A leucine on a loop, just past a run of three aspartates, is the landmark of this site on a GTP cyclohydrolase from Lactobacillaceae. The aspartates lie in a helix, and a β-strand runs nearby. The binder was a nanobody of 117 residues. All structures and binding outcomes described here came from computational prediction, and none was measured.

Target sequence: MFESNHARYASYGTVAALPGEMIDAVWQIIDDDLQGLFPLANLLTFKLHNNQGQTTFEYVQTDDDQEVTLRAGFDTQFGYTPELPATVLAYDDGDSQIILLPSETAEH

Starting nanobody: EVQLVESGGGLVQPGGSLRLSCAASGGITGSTVVGWFRQAPGKEREFVAAIRGSGGLIAYADSVKGRFTISADNSKNTAYLQMNSLKPEDTAVYYCAKRLTSTAFDWGQGTLVTVSS

Predicted structure:
Amino acid sequence: MFESNHARYASYGTVAALPGEMIDAVWQIIDDDLQGLFPLANLLTFKLHNNQGQTTFEYVQTDDDQEVTLRAGFDTQFGYTPELPATVLAYDDGDSQIILLPSETAEH
Amino acid sequence: EVQLVESGGGLVQPGGSLRLSCAASGGITGSTVVGWFRQAPGKEREFVAAIRGSGGLIAYADSVKGRFTISADNSKNTAYLQMNSLKPEDTAVYYCAKRLTSTAFDWGQGTLVTVSS
Repeated sequence: MFESNHARYASYGTVAALPGEMIDAVWQIIDDDLQGLFPLANLLTFKLHNNQGQTTFEYVQTDDDQEVTLRAGFDTQFGYTPELPATVLAYDDGDSQIILLPSETAEH
Repeated sequence: EVQLVESGGGLVQPGGSLRLSCAASGGITGSTVVGWFRQAPGKEREFVAAIRGSGGLIAYADSVKGRFTISADNSKNTAYLQMNSLKPEDTAVYYCAKRLTSTAFDWGQGTLVTVSS
């Protein structure tokens, strides 16, 4: 999952809510840090935290019962603001990959 | 070729502690990702913890969070796994691994940890 040679997009809500550099950072975390450490599901969850005025991304992995199986923290130098979404998702449908907000996961 | 040597395994009672070391002859820099993995008999190897030498990445399997602490000493080219409050289900061969590429790691030979009364 999440091979970097597939088409990658960001949702309208994500582009409106996150600076482009943070969107790029989510892809870099997937490609450079998460790949190979453990199997990746087709839906990845990242929480954004205020770390003394800077943003920390927290990757949270769950099992089929929605129990957390692991957490990974990624400290960054990006400034934190309260307008940042609390959670962003990355989804891979097998052909393309998108970063989106939880409110954008409509069943349709 | 990078050589990774684990040490510090042994037999310990439940509730005890062990500290594992991973000596990485190729070095640990600020960009180096080192992970600990474990494999119990008859089970698949599972992720335990990972750290980047700069400290910008720290990850734990939820089953060990709060009990195990990963650290790295770049000046000694060594990563550590401090294991506290050990349980019988922590019994496994523990491997350290150093990332070479986004999809490739070098692996140590493993050190056995047995938690038993």

Residues are numbered sequentially along each chain, without an antibody numbering scheme. In the starting model, the landmark leucine, target L37, lay against nanobody F37, F47, A50 and F105. Nanobody G56, I58, Y60 and D62 formed backbone hydrogen bonds with target D75, G73, R71 and T69, respectively, so CDR2 and the adjoining framework paired with the target's strand. Near the acidic helix, nanobody R52 made a salt bridge with target D33, and R99 in CDR3 bonded to the backbone of target D33 and Q35. Each variant was built on and compared with the reference, meaning the best design so far. Replacements always refer to the nanobody.

V33Y+A50Y+L57S+I58L was predicted to weaken binding severely, and no reliable complex emerged. In the reference, V33 in CDR1 had grazed target D33 and L37, while A50 rested against that same leucine. L57 had covered target D33 and F74, and I58 had paired with the strand. Tyrosines at 33 and 50 may have crowded the leucine, and serine offered less nonpolar surface at 57, but the effects of these replacements could not be separated.

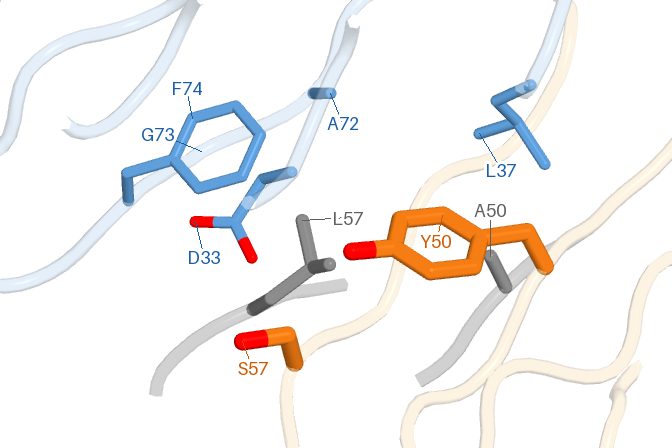
L57S and A50Y near target D33, L37 and F74, with old side chains in gray, new ones in orange and target residues in blue. Dashes in these pictures mark polar contacts in a single prediction; the text goes by what most predictions agree on, which may be fewer bonds.

L57V alone also brought a steep fall in predicted affinity and left the binding mode uncertain. The leucine had reached from CDR2 to both target D33 and F74. Valine is shorter and branches next to the backbone, so it may have fitted that space poorly despite being hydrophobic. Without a dependable model, this remained a guess.

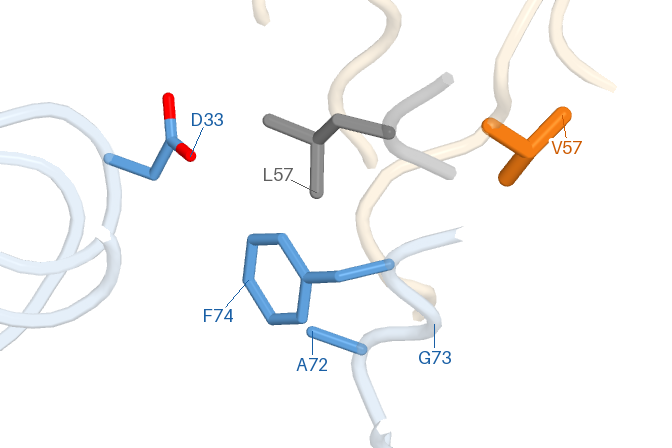
L57V near target D33 and F74, with the variant laid onto the earlier design's pose.

With F105N, predicted affinity decreased. The CDR3 phenylalanine had lain against target G36 and L37, whereas asparagine made no lasting contact. Nanobody R99 also lost its hydrogen bond to the backbone of target D33. The ring probably helped bury the target's leucine, which a small polar amide could not do.

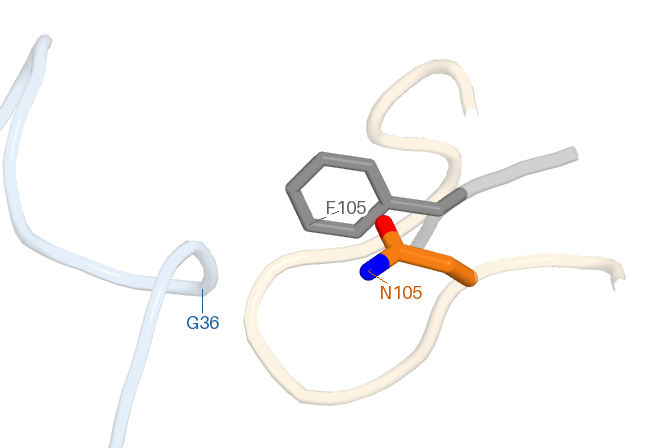
F105N beside target G36, with the old binder laid onto the new pose.

L57K was predicted to weaken binding greatly, with no trustworthy placement of the nanobody. A lysine might seem a natural partner for target D33, but the leucine had also touched the ring of target F74, and nanobody R52 already paired with the aspartate. A further positive charge was probably a poor trade for nonpolar contact.

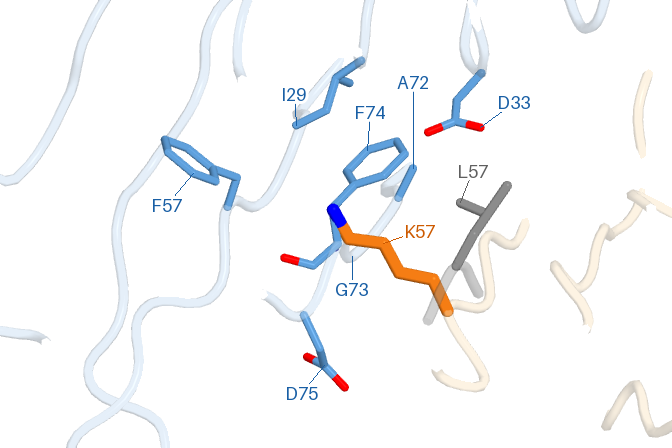
L57K near target D33, F74 and D75, with the variant laid onto the earlier design's pose.

Predicted affinity decreased for G56M+L57S+I58H+S102N. M56 and H58 kept the backbone bonds to target D75 and G73 and added close contact with those residues. N102 settled against target Q35, which the serine had only brushed. S57 still touched target F74 but no longer reached D33. Elsewhere, nanobody F47 gained contact with target L70 and R52 bonded to the backbone of target D32, while R99 lost its bond to target D33.

The smaller side chain at 57 was a plausible cost, though nothing isolated it. Because this complex held together with serine there, size alone could not explain the result with valine.

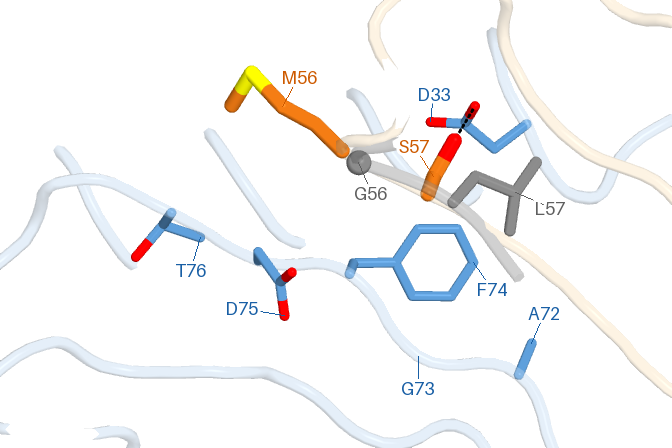
G56M and L57S beside target D33, F74 and D75.

I58T sharply lowered predicted affinity, and no convincing complex was found. The isoleucine's main contact had been a backbone hydrogen bond with target G73, which threonine could also make in principle. The contacts therefore did not explain the loss, although a small polar side chain may have sheltered the paired strands less well.

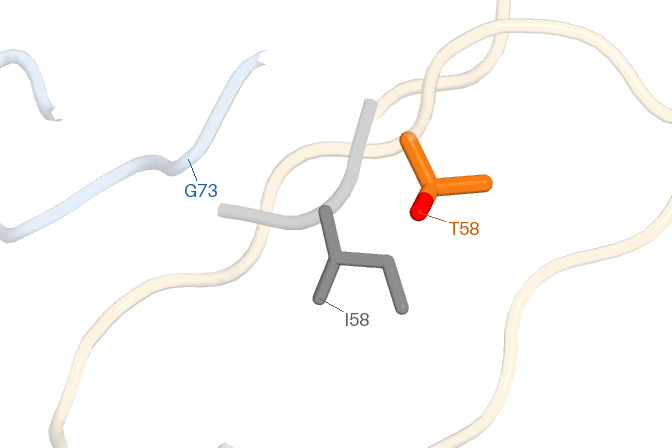
I58T next to target G73.

S102R was predicted to strengthen binding, and this variant became the reference. The CDR3 serine had only skimmed target D31, Q35 and G36. Arginine reached far enough to lie against target D31, form a salt bridge with D32 and hydrogen-bond to S4. Its long side chain and positive tip appeared well suited to the acidic helix.

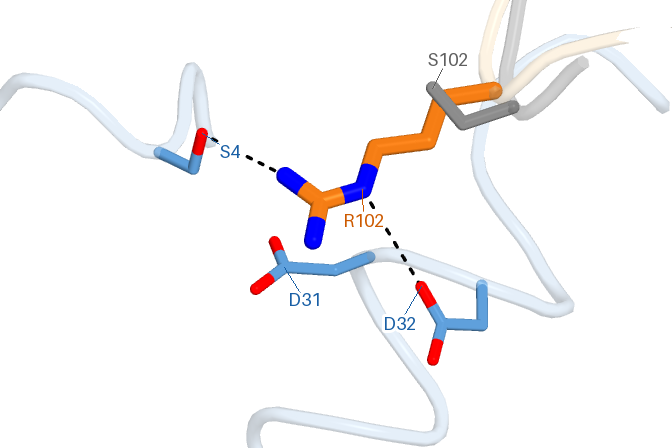
S102R with target S4, D31 and D32.

Reversing that charge with R102D produced a large decrease in predicted affinity. The arginine's contacts with target S4, D31 and D32 disappeared, and the aspartate made only glancing contact with target Q35 and G36. Repulsion from the target's run of aspartates probably added to the cost of those lost contacts.

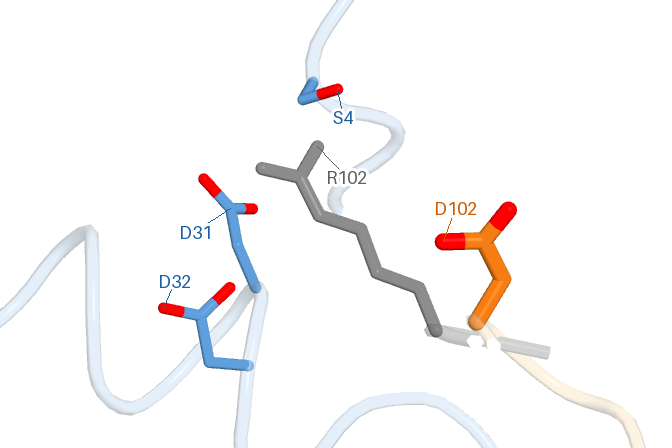
R102D near target S4, D31 and D32.

R102K, which kept the charge, was predicted to weaken binding. Lysine preserved the hydrogen bond to target S4 and the contact with D31, but its salt bridge went to D31 instead of D32. Nanobody R99 also lost a bond to the backbone of target D32. Positive charge alone evidently did not reproduce the arginine's effect, perhaps because the altered geometry disturbed nearby CDR3 contacts.

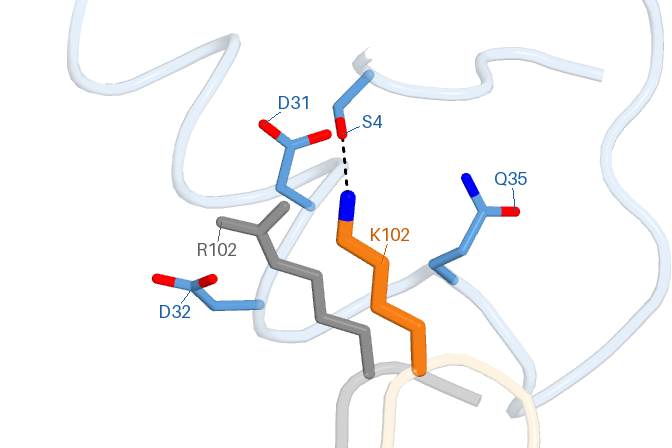
R102K among target S4, D31, D32 and Q35.

For F105Y, predicted affinity decreased markedly. Tyrosine retained the phenylalanine's contacts with target G36 and L37 and added hydrogen bonds to their backbone, while nanobody R102 gained a salt bridge with target D31. These contacts did not account for the outcome. Burying a hydroxyl may have cost more than the new bonds returned, which would fit the poor showing of polar asparagine at the same position.

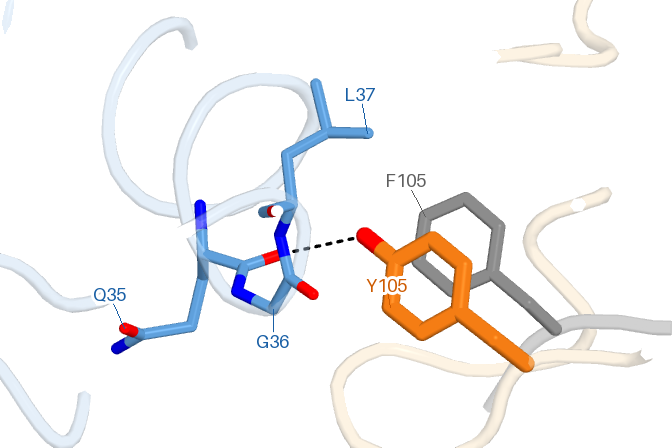
F105Y against target Q35, G36 and L37.

L57F increased predicted affinity and was carried forward alongside S102R. Phenylalanine kept the leucine's contacts with target D33 and F74 and extended to target L37. The larger ring probably filled the space between helix, loop and strand more completely, supplying nonpolar surface that valine, serine and lysine had not.

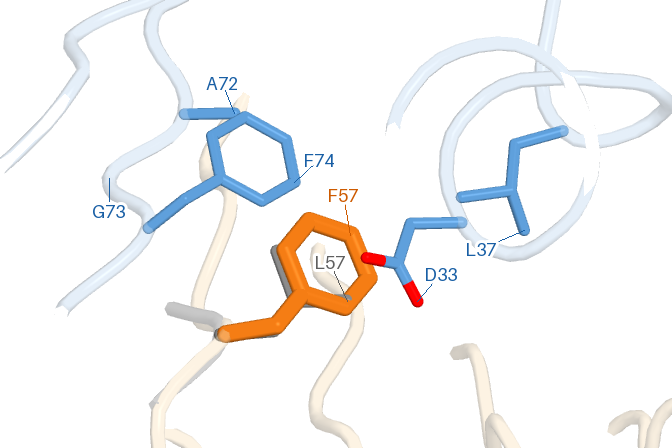
L57F among target D33, L37 and F74.

R99L was predicted to weaken binding substantially. In the reference, the arginine had hydrogen-bonded to the backbone of target D32, D33 and Q35. Leucine has no side-chain donor and only grazed target D32 and Q35. Nanobody F47 also lost contact with target L37, and a salt bridge regained between nanobody D62 and target R71 did not compensate. Backbone carbonyls at the end of a helix often lack partners, and the arginine seemed to satisfy them here.

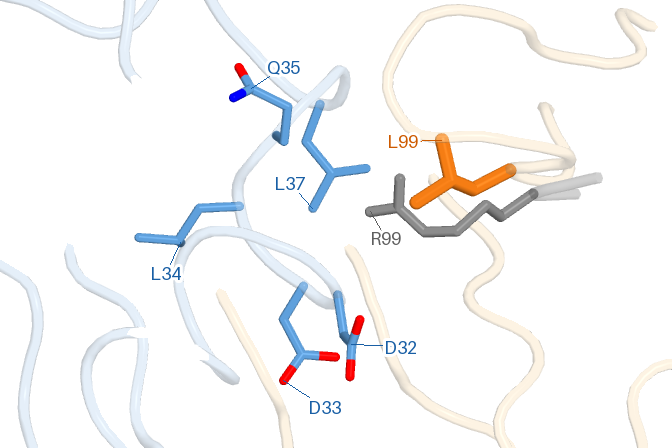
R99L beside target D32, D33 and Q35.

A large drop in predicted affinity followed A59V. The alanine had sat against target A72, and valine touched both target A72 and L70. However, the flanking nanobody residues I58 and Y60 lost their backbone bonds to target G73 and R71. The extra bulk apparently wedged the strands apart, gaining side-chain contact at the expense of the pairing.

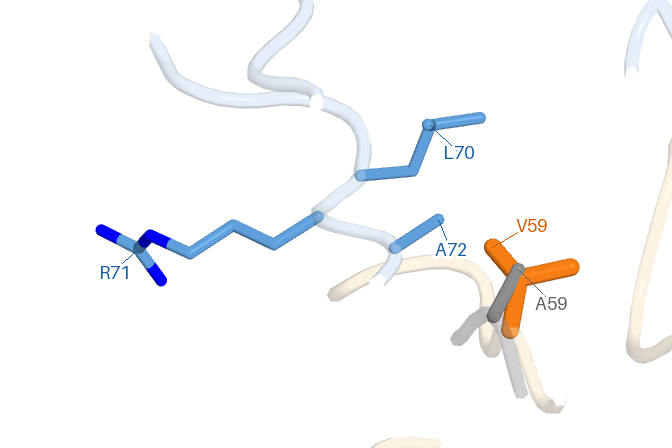
A59V facing target L70, R71 and A72.

V34M+G56T+I58Y+T101A was predicted to strengthen binding and became the new reference. Positions 34 in CDR1 and 101 in CDR3 had no persistent target contact before or after, and T56 kept the glycine's backbone bond to target D75. Y58 preserved the backbone bond to target G73, lay across G73 and D75, and added a hydrogen bond to D75. Nanobody R52 also gained a bond to the backbone of target D32, while nanobody K65 and R99 came against target R71 and D33, respectively.

The tyrosine made the most visible change, and its broad ring fitted the idea that position 58 shelters the paired strands. It was never tested alone, so the gain belonged to the whole set.

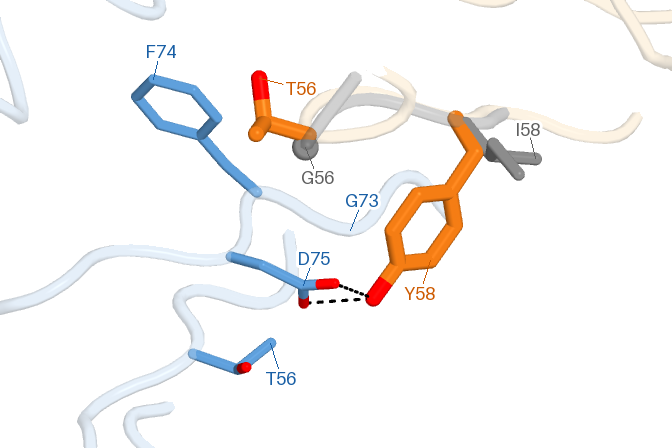
I58Y and G56T near target G73, F74 and D75.

R102N left predicted affinity essentially unchanged, so the reference kept its arginine. That side chain had formed a salt bridge with target D32, bonded to target S4 and the D31 backbone, and rested against D31 and Q35. Asparagine only brushed target D31 and Q35. The contacts did not explain why losing so much mattered so little. Perhaps the revised CDR2 had made this position less important. Either way, the earlier benefit of arginine did not make its salt bridge indispensable.

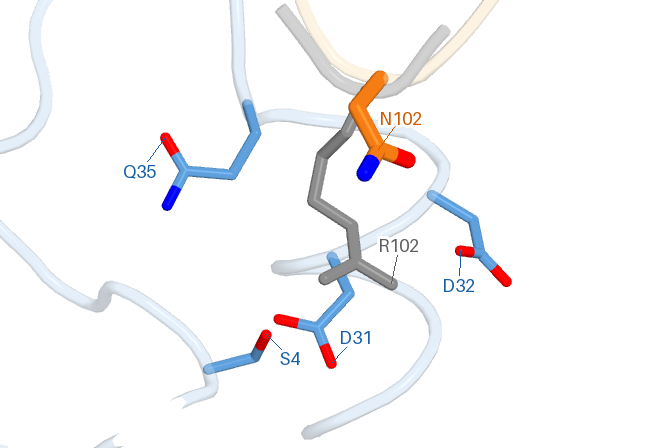
R102N near target S4, D31, D32 and Q35.

With R52P+T56A+F57G+R99K, predicted affinity decreased steeply. Proline touched target F74 but gave up R52's salt bridge with target D33 and its bond to the D32 backbone. A56 kept the backbone bond to target D75. G57 lost the ring's contacts with target D33, L37 and F74 and only skimmed G73 and D75. K99 still bonded to the backbone of target D32 and Q35, but no longer to D33.

Elsewhere, nanobody Y58 shifted from target D75 toward A72, R102 exchanged its bond to target S4 for one to the target F2 backbone, and nanobody G53 bonded to target D33. Stripping several partners from that aspartate while removing the ring at 57 was a likely cause, but no single replacement could be blamed.

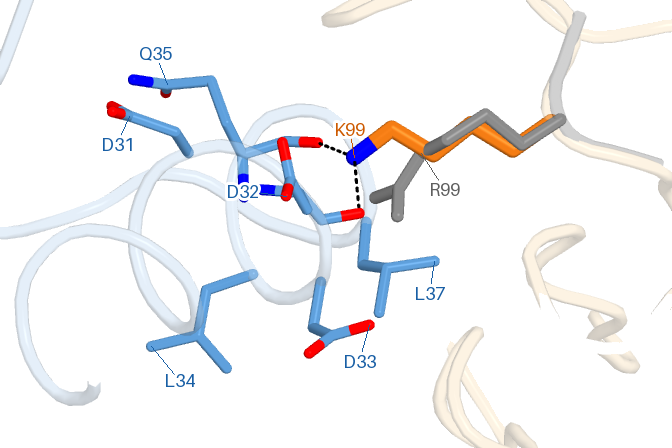
R99K beside target D32, D33 and Q35.

The best design overall was V34M+G56T+L57F+I58Y+T101A+S102R. Its interface was modelled with confidence, and it was predicted to bind far more strongly than the starting nanobody.

Final nanobody: EVQLVESGGGLVQPGGSLRLSCAASGGITGSTVMGWFRQAPGKEREFVAAIRGSGTFYAYADSVKGRFTISADNSKNTAYLQMNSLKPEDTAVYYCAKRLARTAFDWGQGTLVTVSS

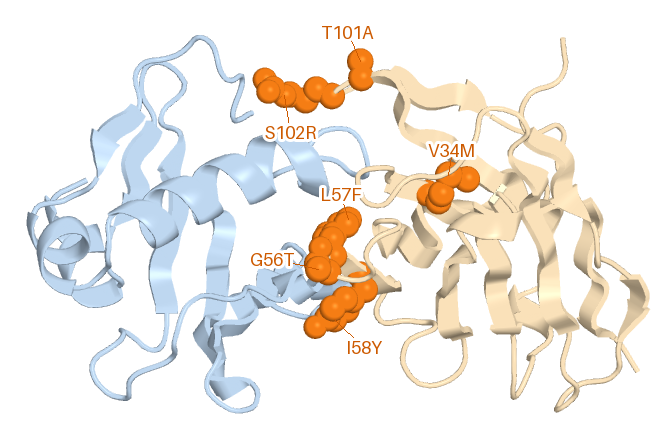
The whole final complex, with the target in pale blue, the nanobody in pale orange and side chains that differ from the start as orange spheres.

Taken together, the predictions favored a nonpolar enclosure for target L37, formed by nanobody F37, F47, A50, F57 and F105. Phenylalanine was the best residue tried at both 57 and 105. Smaller or charged residues at 57 and polar ones at 105, even tyrosine, were disfavored.

Along the target strand from T69 to D75, the predictions favored intact backbone pairing through nanobody positions 56, 58, 60 and 62. That meant keeping a small alanine at 59, where valine disrupted the pairing, and avoiding threonine at 58. Threonine at 56 and tyrosine at 58 were supported only as part of a group.

At the acidic helix, they favored a long hydrogen-bond donor at 99, with arginine far ahead of leucine. R52 remained a partner for target D33, though it was never replaced alone. Position 102 was more forgiving: arginine helped, and asparagine matched it in the final background, but lysine fell short and a negative charge was the clearest thing to avoid there.